# Designing a minibinder for HspQ

The target is the bacterial heat shock protein HspQ: MDETKTKFKIGQIIKHKLFDYTGVIFDIDPVYEGTEEWYEKMAQTKPPKDSPWCHVLVGDDDKTTYVAEKNIEEVLNPKPIKHPMVEYIFEEFDGKEYQLKFKAN

The starting design is an 87-residue minibinder: MKYGYLEIVPKEEVPEEAKLRIARAIRKAMFFVEAGLFDFVRVELFKNSIILVFVKGGKEIEKNEKEVEKLYKENLKEIEKLLEYPA

Backbone model:
């Protein structure tokens, strides 16, 4: 039930509020689950650790990232995310969002 | 490019409530390949279980979700080197 209290969902396209990147969420932690060392280095705005953190396939790249829910926002007219892992995890883009590939047949 | 090969093989129909659990297992397996712990992973999906078959040097190594979680936690610092975008 932790995921039901999140602002975003798996398959949703988002952008970072402060930096110029977009991506698609492929997992959500209900709280920060990384190391303190990584947080100190990579979370310079000190977003809360006690709210959701999202795992994101970064568009136009082959990398993933970990980002606080507070630092991302919805993309209103999203385009497909170019990332080599998208086709392995998700069904074809439907014009708004992605659905997990391994749905019931 | 440092991502490896991932294959997802539905062996049985997967219930809707398992999708999140599957996505989490895939996320962690992906990092093992990207970090160089394994060369390839095949994720086999059954109605009530997930079997992750990792390949290293041509040898297959099966892991269940609990074993994947343990390995992920043991390698978290190395995995975090792959997370290069600002949070």

The binder's first helix lies against target Phe26, Asp27, Asp29 and His55, while its N-terminal region meets Met85, Tyr88 and Phe102. Its second helix and C-terminal tail run past target Trp38 toward Thr65 and Tyr21.

All structures and binding effects here are computational predictions, with no experimental measurements behind them. Each variant makes substitutions in the current lead, the best binder so far, and is compared with it.

## The helices and the tail

Binder Met30, in the first helix, rests against target Met85. Does Met30Tyr make a better binder?

Result: The two are predicted to be on par. Tyrosine keeps the Met85 contact, though some packing elsewhere with target Met85 and Phe102 is lost.

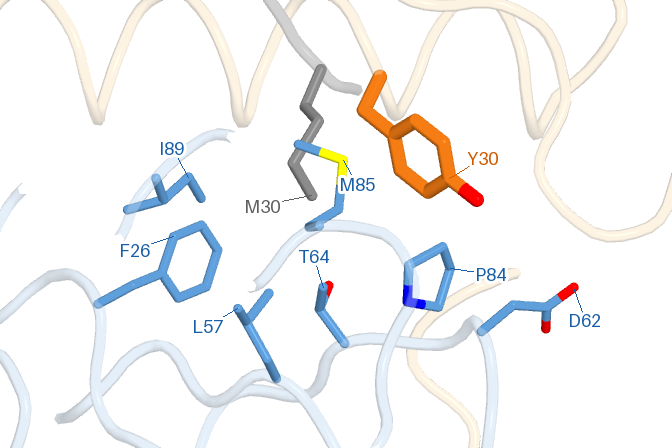
Met30Tyr near target Phe26, Leu57 and Met85, with the old side chain gray, the new one orange and target residues blue. In every panel, a dashed line is a polar contact in that particular model; the description keeps to bonds found in a majority of the models.

The binder's last residue, Ala87, nestles against target Trp38, Ala43 and Trp53. Would Ala87Gly raise or lower binding?

Result: Binding is predicted to stay about the same. Glycine loses that packing and a hydrogen bond to target His16, but its backbone still bonds to Met42, Ala68 and Asn71, which may suffice.

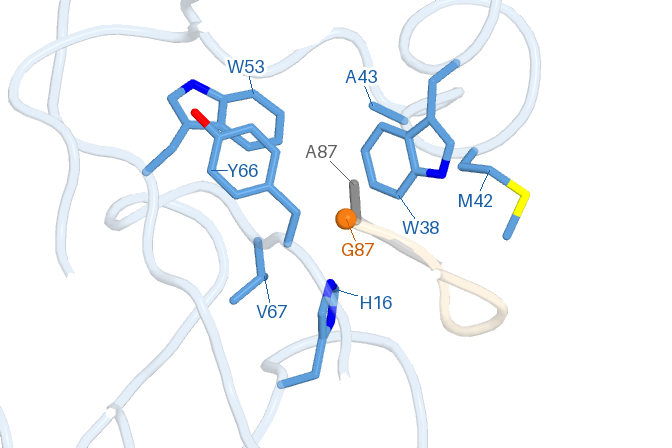
Ala87Gly near target His16, Trp38, Met42 and Trp53.

Binder Arg24, in the first helix, forms a salt bridge with target Asp27 and hydrogen-bonds to the Ile28 backbone. In the tail, Tyr85 lies among target Tyr21, Val58, Lys63 and Thr65 and hydrogen-bonds to Asp61. How do Arg24Leu and Tyr85Phe together affect complex formation?

Result: It is predicted to be disfavoured. Leucine only grazes Asp27, while phenylalanine keeps the packing without the Asp61 bond. Either loss could be responsible.

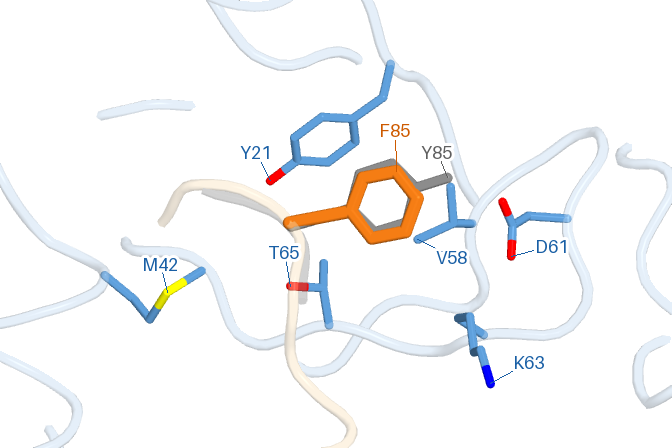
Tyr85Phe near target Tyr21, Val58, Asp61 and Thr65.

Binder Leu82, in the second helix, only brushes target Thr64. How does Leu82Trp alter the interaction?

Result: The modelled interaction is essentially unaltered. Tryptophan makes equally little contact, so its extra bulk apparently finds nothing to fill.

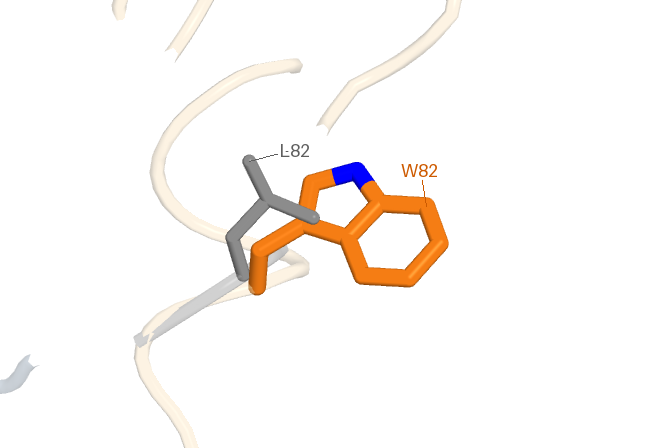
Leu82Trp, with no target residue close enough to draw.

In the first helix, binder Arg27 lies against target Phe26, forms salt bridges with Asp27 and Asp29, and hydrogen-bonds to His55. Binder Phe31 hardly reaches target Thr64. Do Arg27Phe and Phe31Arg give a better binder?

Result: The variant is predicted to match the current lead. Phe27 retains only the Phe26 contact, but Arg31 hydrogen-bonds to target His55 and Thr64. The new arginine may compensate for the old one.

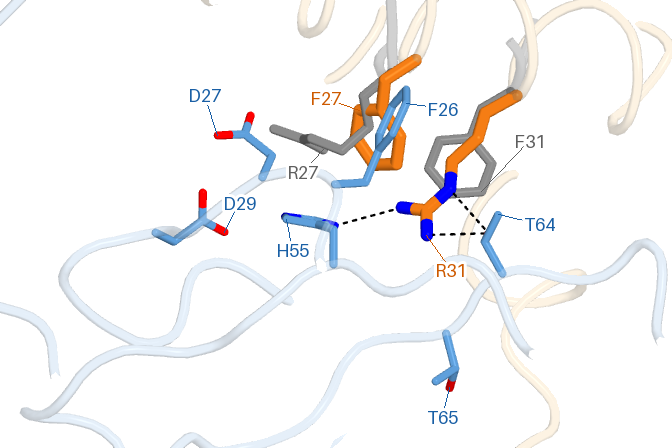
Arg27Phe and Phe31Arg near target Phe26, Asp27, Asp29, His55 and Thr64.

Binder Leu20, also in the first helix, touches target Ile10. Would Leu20Met raise or lower binding?

Result: Neither, according to the prediction. Methionine, similarly sized and nonpolar, keeps that contact.

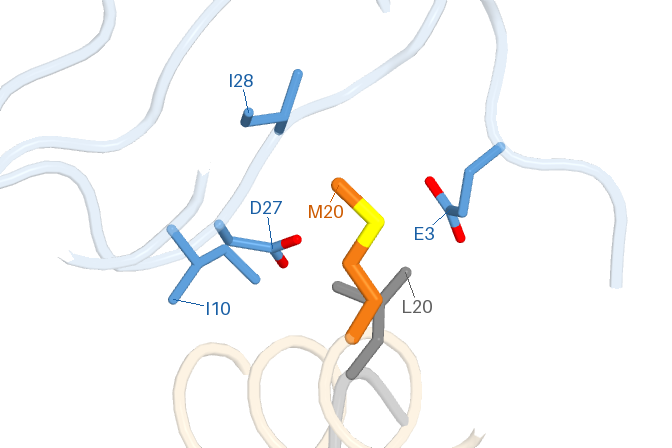
Leu20Met near target Ile10, Asp27 and Ile28.

Binder Tyr85 offers its hydroxyl to target Asp61. What does Tyr85Phe alone do to complex formation?

Result: It is predicted to be largely unaffected. The ring packing and the backbone hydrogen bond to target Thr65 survive, so the hydroxyl seems dispensable. This points to Arg24Leu as the likelier cause of the earlier pair's decline.

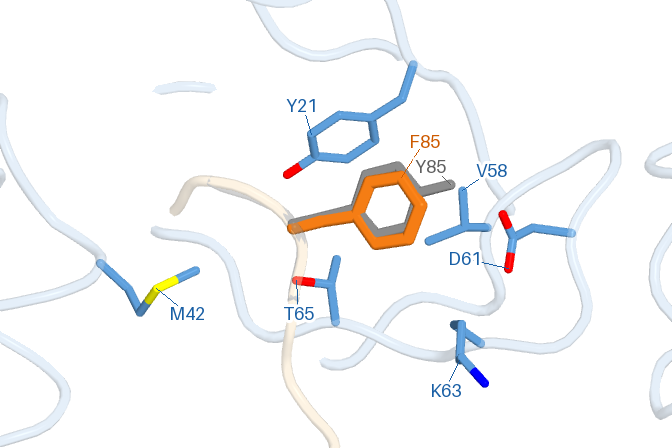
Tyr85Phe near target Tyr21, Val58, Asp61 and Lys63.

## The terminal loops and the helices between them

Binder Tyr5, in the N-terminal loop, skims target Tyr88. How does Tyr5His alter the interaction?

Result: The predicted interaction is about as strong as before. Histidine has no lasting target contact, but there was probably little to lose.

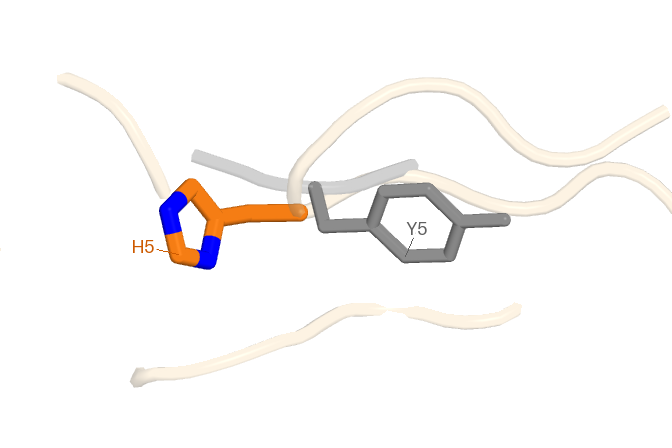
Tyr5His, with the old binder laid onto the new pose and no target residue close enough to draw.

Binder Tyr3 leans on target Pro84 and Met85. At the other end, binder Pro86 touches target Phe19 and makes a backbone hydrogen bond to Tyr21. Do Tyr3Pro and Pro86Val give a better binder?

Result: Yes, a far better one is predicted, and it becomes the current lead. Pro3 sits against target Tyr88, binder Gly4 gains a backbone hydrogen bond to that residue, and binder Met30 reaches target Leu57. Val86 keeps its predecessor's contacts. Proline may settle the N-terminal loop, or valine may suit an extended tail, but their effects cannot be separated.

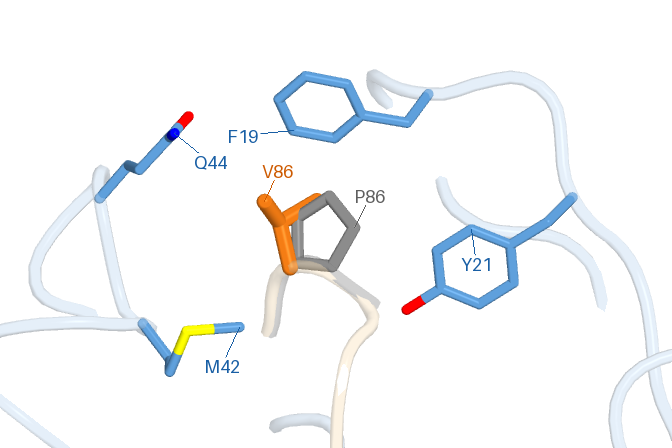
Pro86Val near target Phe19, Tyr21, Met42 and Gln44.

Binder Met30 now contacts target Phe26, Leu57 and Met85. Would Met30Phe raise or lower binding?

Result: It is predicted to lower binding sharply. The binder adopts a different pose, with Phe30 making no stable target contact. Tyrosine was tolerated in the starting design, so ring size alone is no explanation; the new lead may leave less room here.

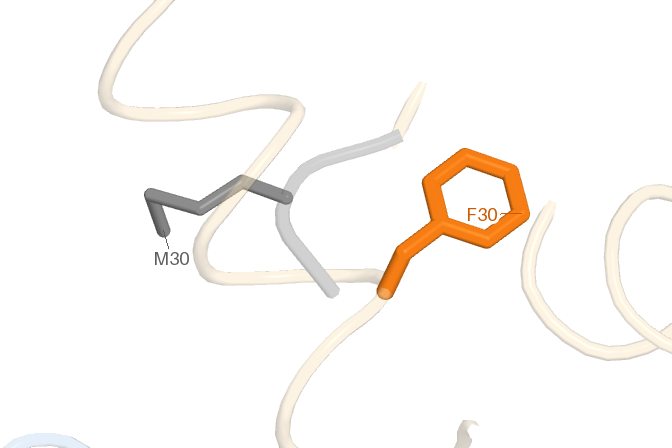
Met30Phe, with the old binder laid onto the new pose and no target residue close enough to draw.

Binder Glu80, in the second helix, hydrogen-bonds to target Thr35 and lies against Trp38. Binder Tyr85 still sits among target Tyr21, Val58 and Lys63. How do Glu80Ile and Tyr85Val affect complex formation?

Result: It is predicted to be strongly disfavoured, and no reliable binding arrangement emerges. Isoleucine cannot make side-chain hydrogen bonds, and valine covers less surface than a ring. Either or both could matter.

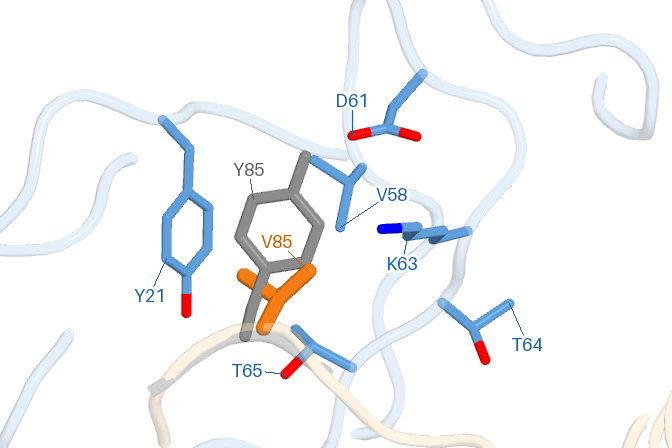
Tyr85Val near target Tyr21, Val58, Asp61 and Thr65.

Binder Leu83, at the start of the tail, contacts target Trp38 and Thr65. How does Leu83Ile alter the interaction?

Result: The predicted interaction is enhanced, and this variant becomes the current lead. Isoleucine keeps both contacts, adds target Tyr66 and makes a backbone hydrogen bond to Trp38. Branching nearer the backbone probably fits this surface better.

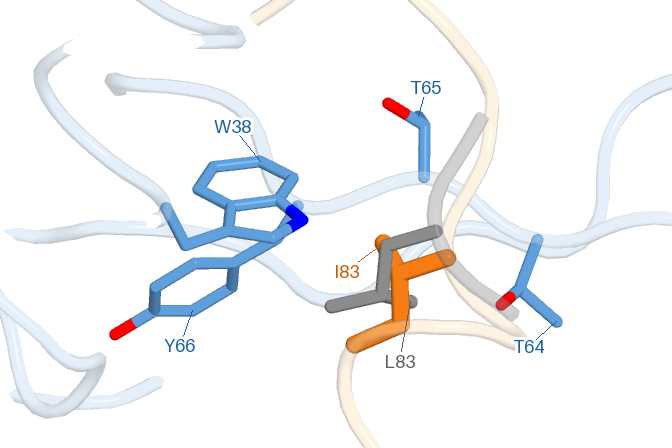
Leu83Ile near target Trp38, Thr65 and Tyr66.

## The first helix and the N-terminal loop

Binder Arg27 still bonds to target Asp27, Asp29 and His55. Does Arg27Lys make a better binder?

Result: No, a far poorer one is predicted. Lysine keeps the Asp27 salt bridge but loses the bonds to Asp29 and His55. Arginine's broad guanidinium group can engage several partners at once, which likely matters here. The tolerated Arg27Phe variant, built on the starting design, had Arg31 to reach His55.

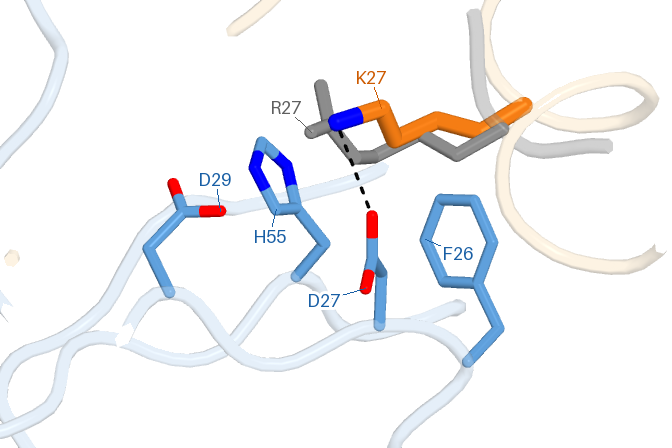
Arg27Lys near target Phe26, Asp27, Asp29 and His55.

Binder Tyr5 now rests on target Met85, and binder Lys19, in the first helix, on target Phe102. Would Tyr5Leu with Lys19Tyr raise or lower binding?

Result: A large drop is predicted. Leu5 loses contact with the target. Tyr19 touches target Leu100 as well as Phe102, but binder Leu20 leaves target Ile10. Neither substitution can be singled out.

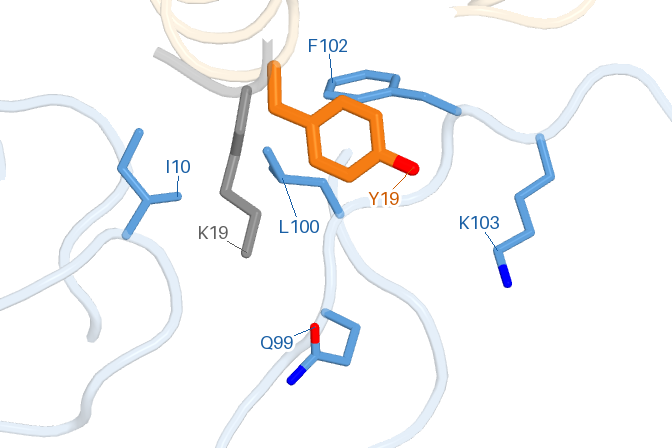
Lys19Tyr near target Ile10, Leu100 and Phe102.

Binder Lys2 has no persistent target contact, while Lys19 lies on target Phe102. How do Lys2Asn and Lys19Tyr affect complex formation?

Result: It is predicted to be disfavoured. Asn2 stays free and Tyr19 keeps the Phe102 contact, but binder Leu20 and Ala23 both leave target Ile10. Tyrosine may nudge the helix away in both Lys19Tyr variants, though it is never tested alone.

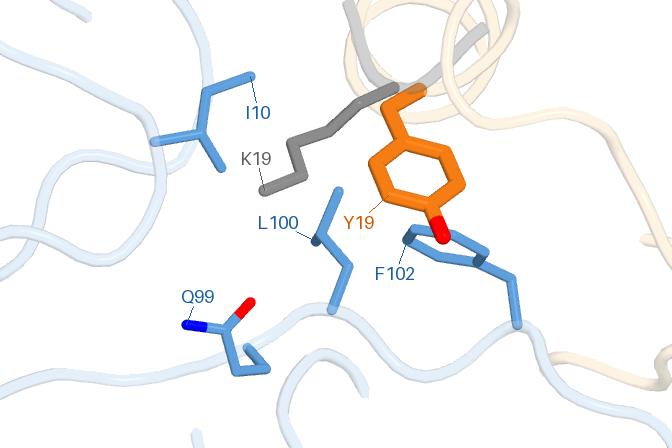
Lys19Tyr near target Ile10, Gln99, Leu100 and Phe102.

Binder Arg24 now forms salt bridges with target Asp27 and Asp29 and hydrogen-bonds to the Ile28 backbone. How does Arg24Phe alter the interaction?

Result: The predicted interaction is greatly diminished. Phenylalanine merely grazes the aspartates. Like leucine earlier, it offers neither charge nor a hydrogen-bond donor to this acidic patch, which probably explains the loss.

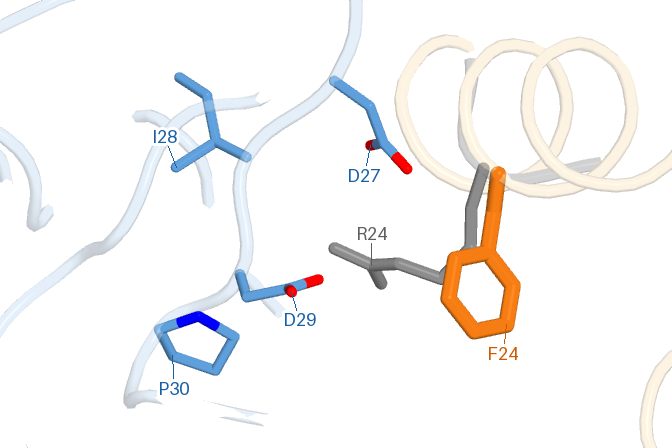
Arg24Phe near target Asp27, Ile28 and Asp29.

## What HspQ wants from a binder

The best design carries Tyr3Pro, Leu83Ile and Pro86Val. It has a confidently modelled interface and is predicted to bind far better than the starting design.

Its sequence is: MKPGYLEIVPKEEVPEEAKLRIARAIRKAMFFVEAGLFDFVRVELFKNSIILVFVKGGKEIEKNEKEVEKLYKENLKEIEKLIEYVA

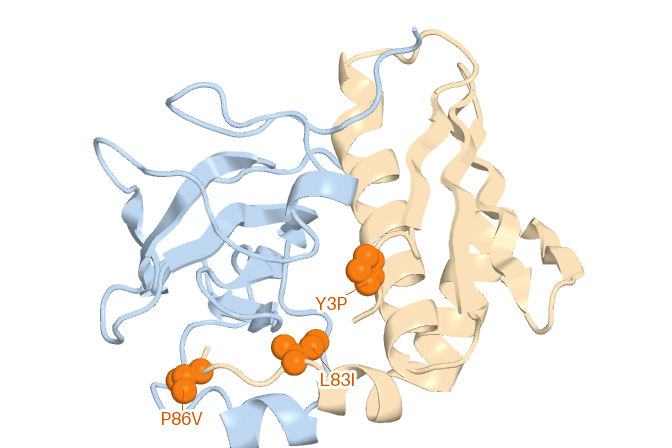
The final complex, with the target pale blue, the binder pale orange and side chains that differ from the start as orange spheres.

The predictions favour arginines at binder positions 24 and 27, facing target Asp27, Asp29 and His55. In the tail they favour isoleucine at 83 against target Trp38 and Tyr66, and tolerate either tyrosine or phenylalanine at 85. Pro3 and Val86 are supported as a pair. Met30 is best kept against the target's nonpolar Phe26 and Met85, and Glu80 beside target Thr35.

They argue against nonpolar side chains at binder position 24, lysine at 27, phenylalanine at 30, and replacing Glu80 and Tyr85 together with branched nonpolar residues. Tyrosine at 19 is also suspect. Positions 20, 82 and 87 tolerate the substitutions tried, with no predicted gain.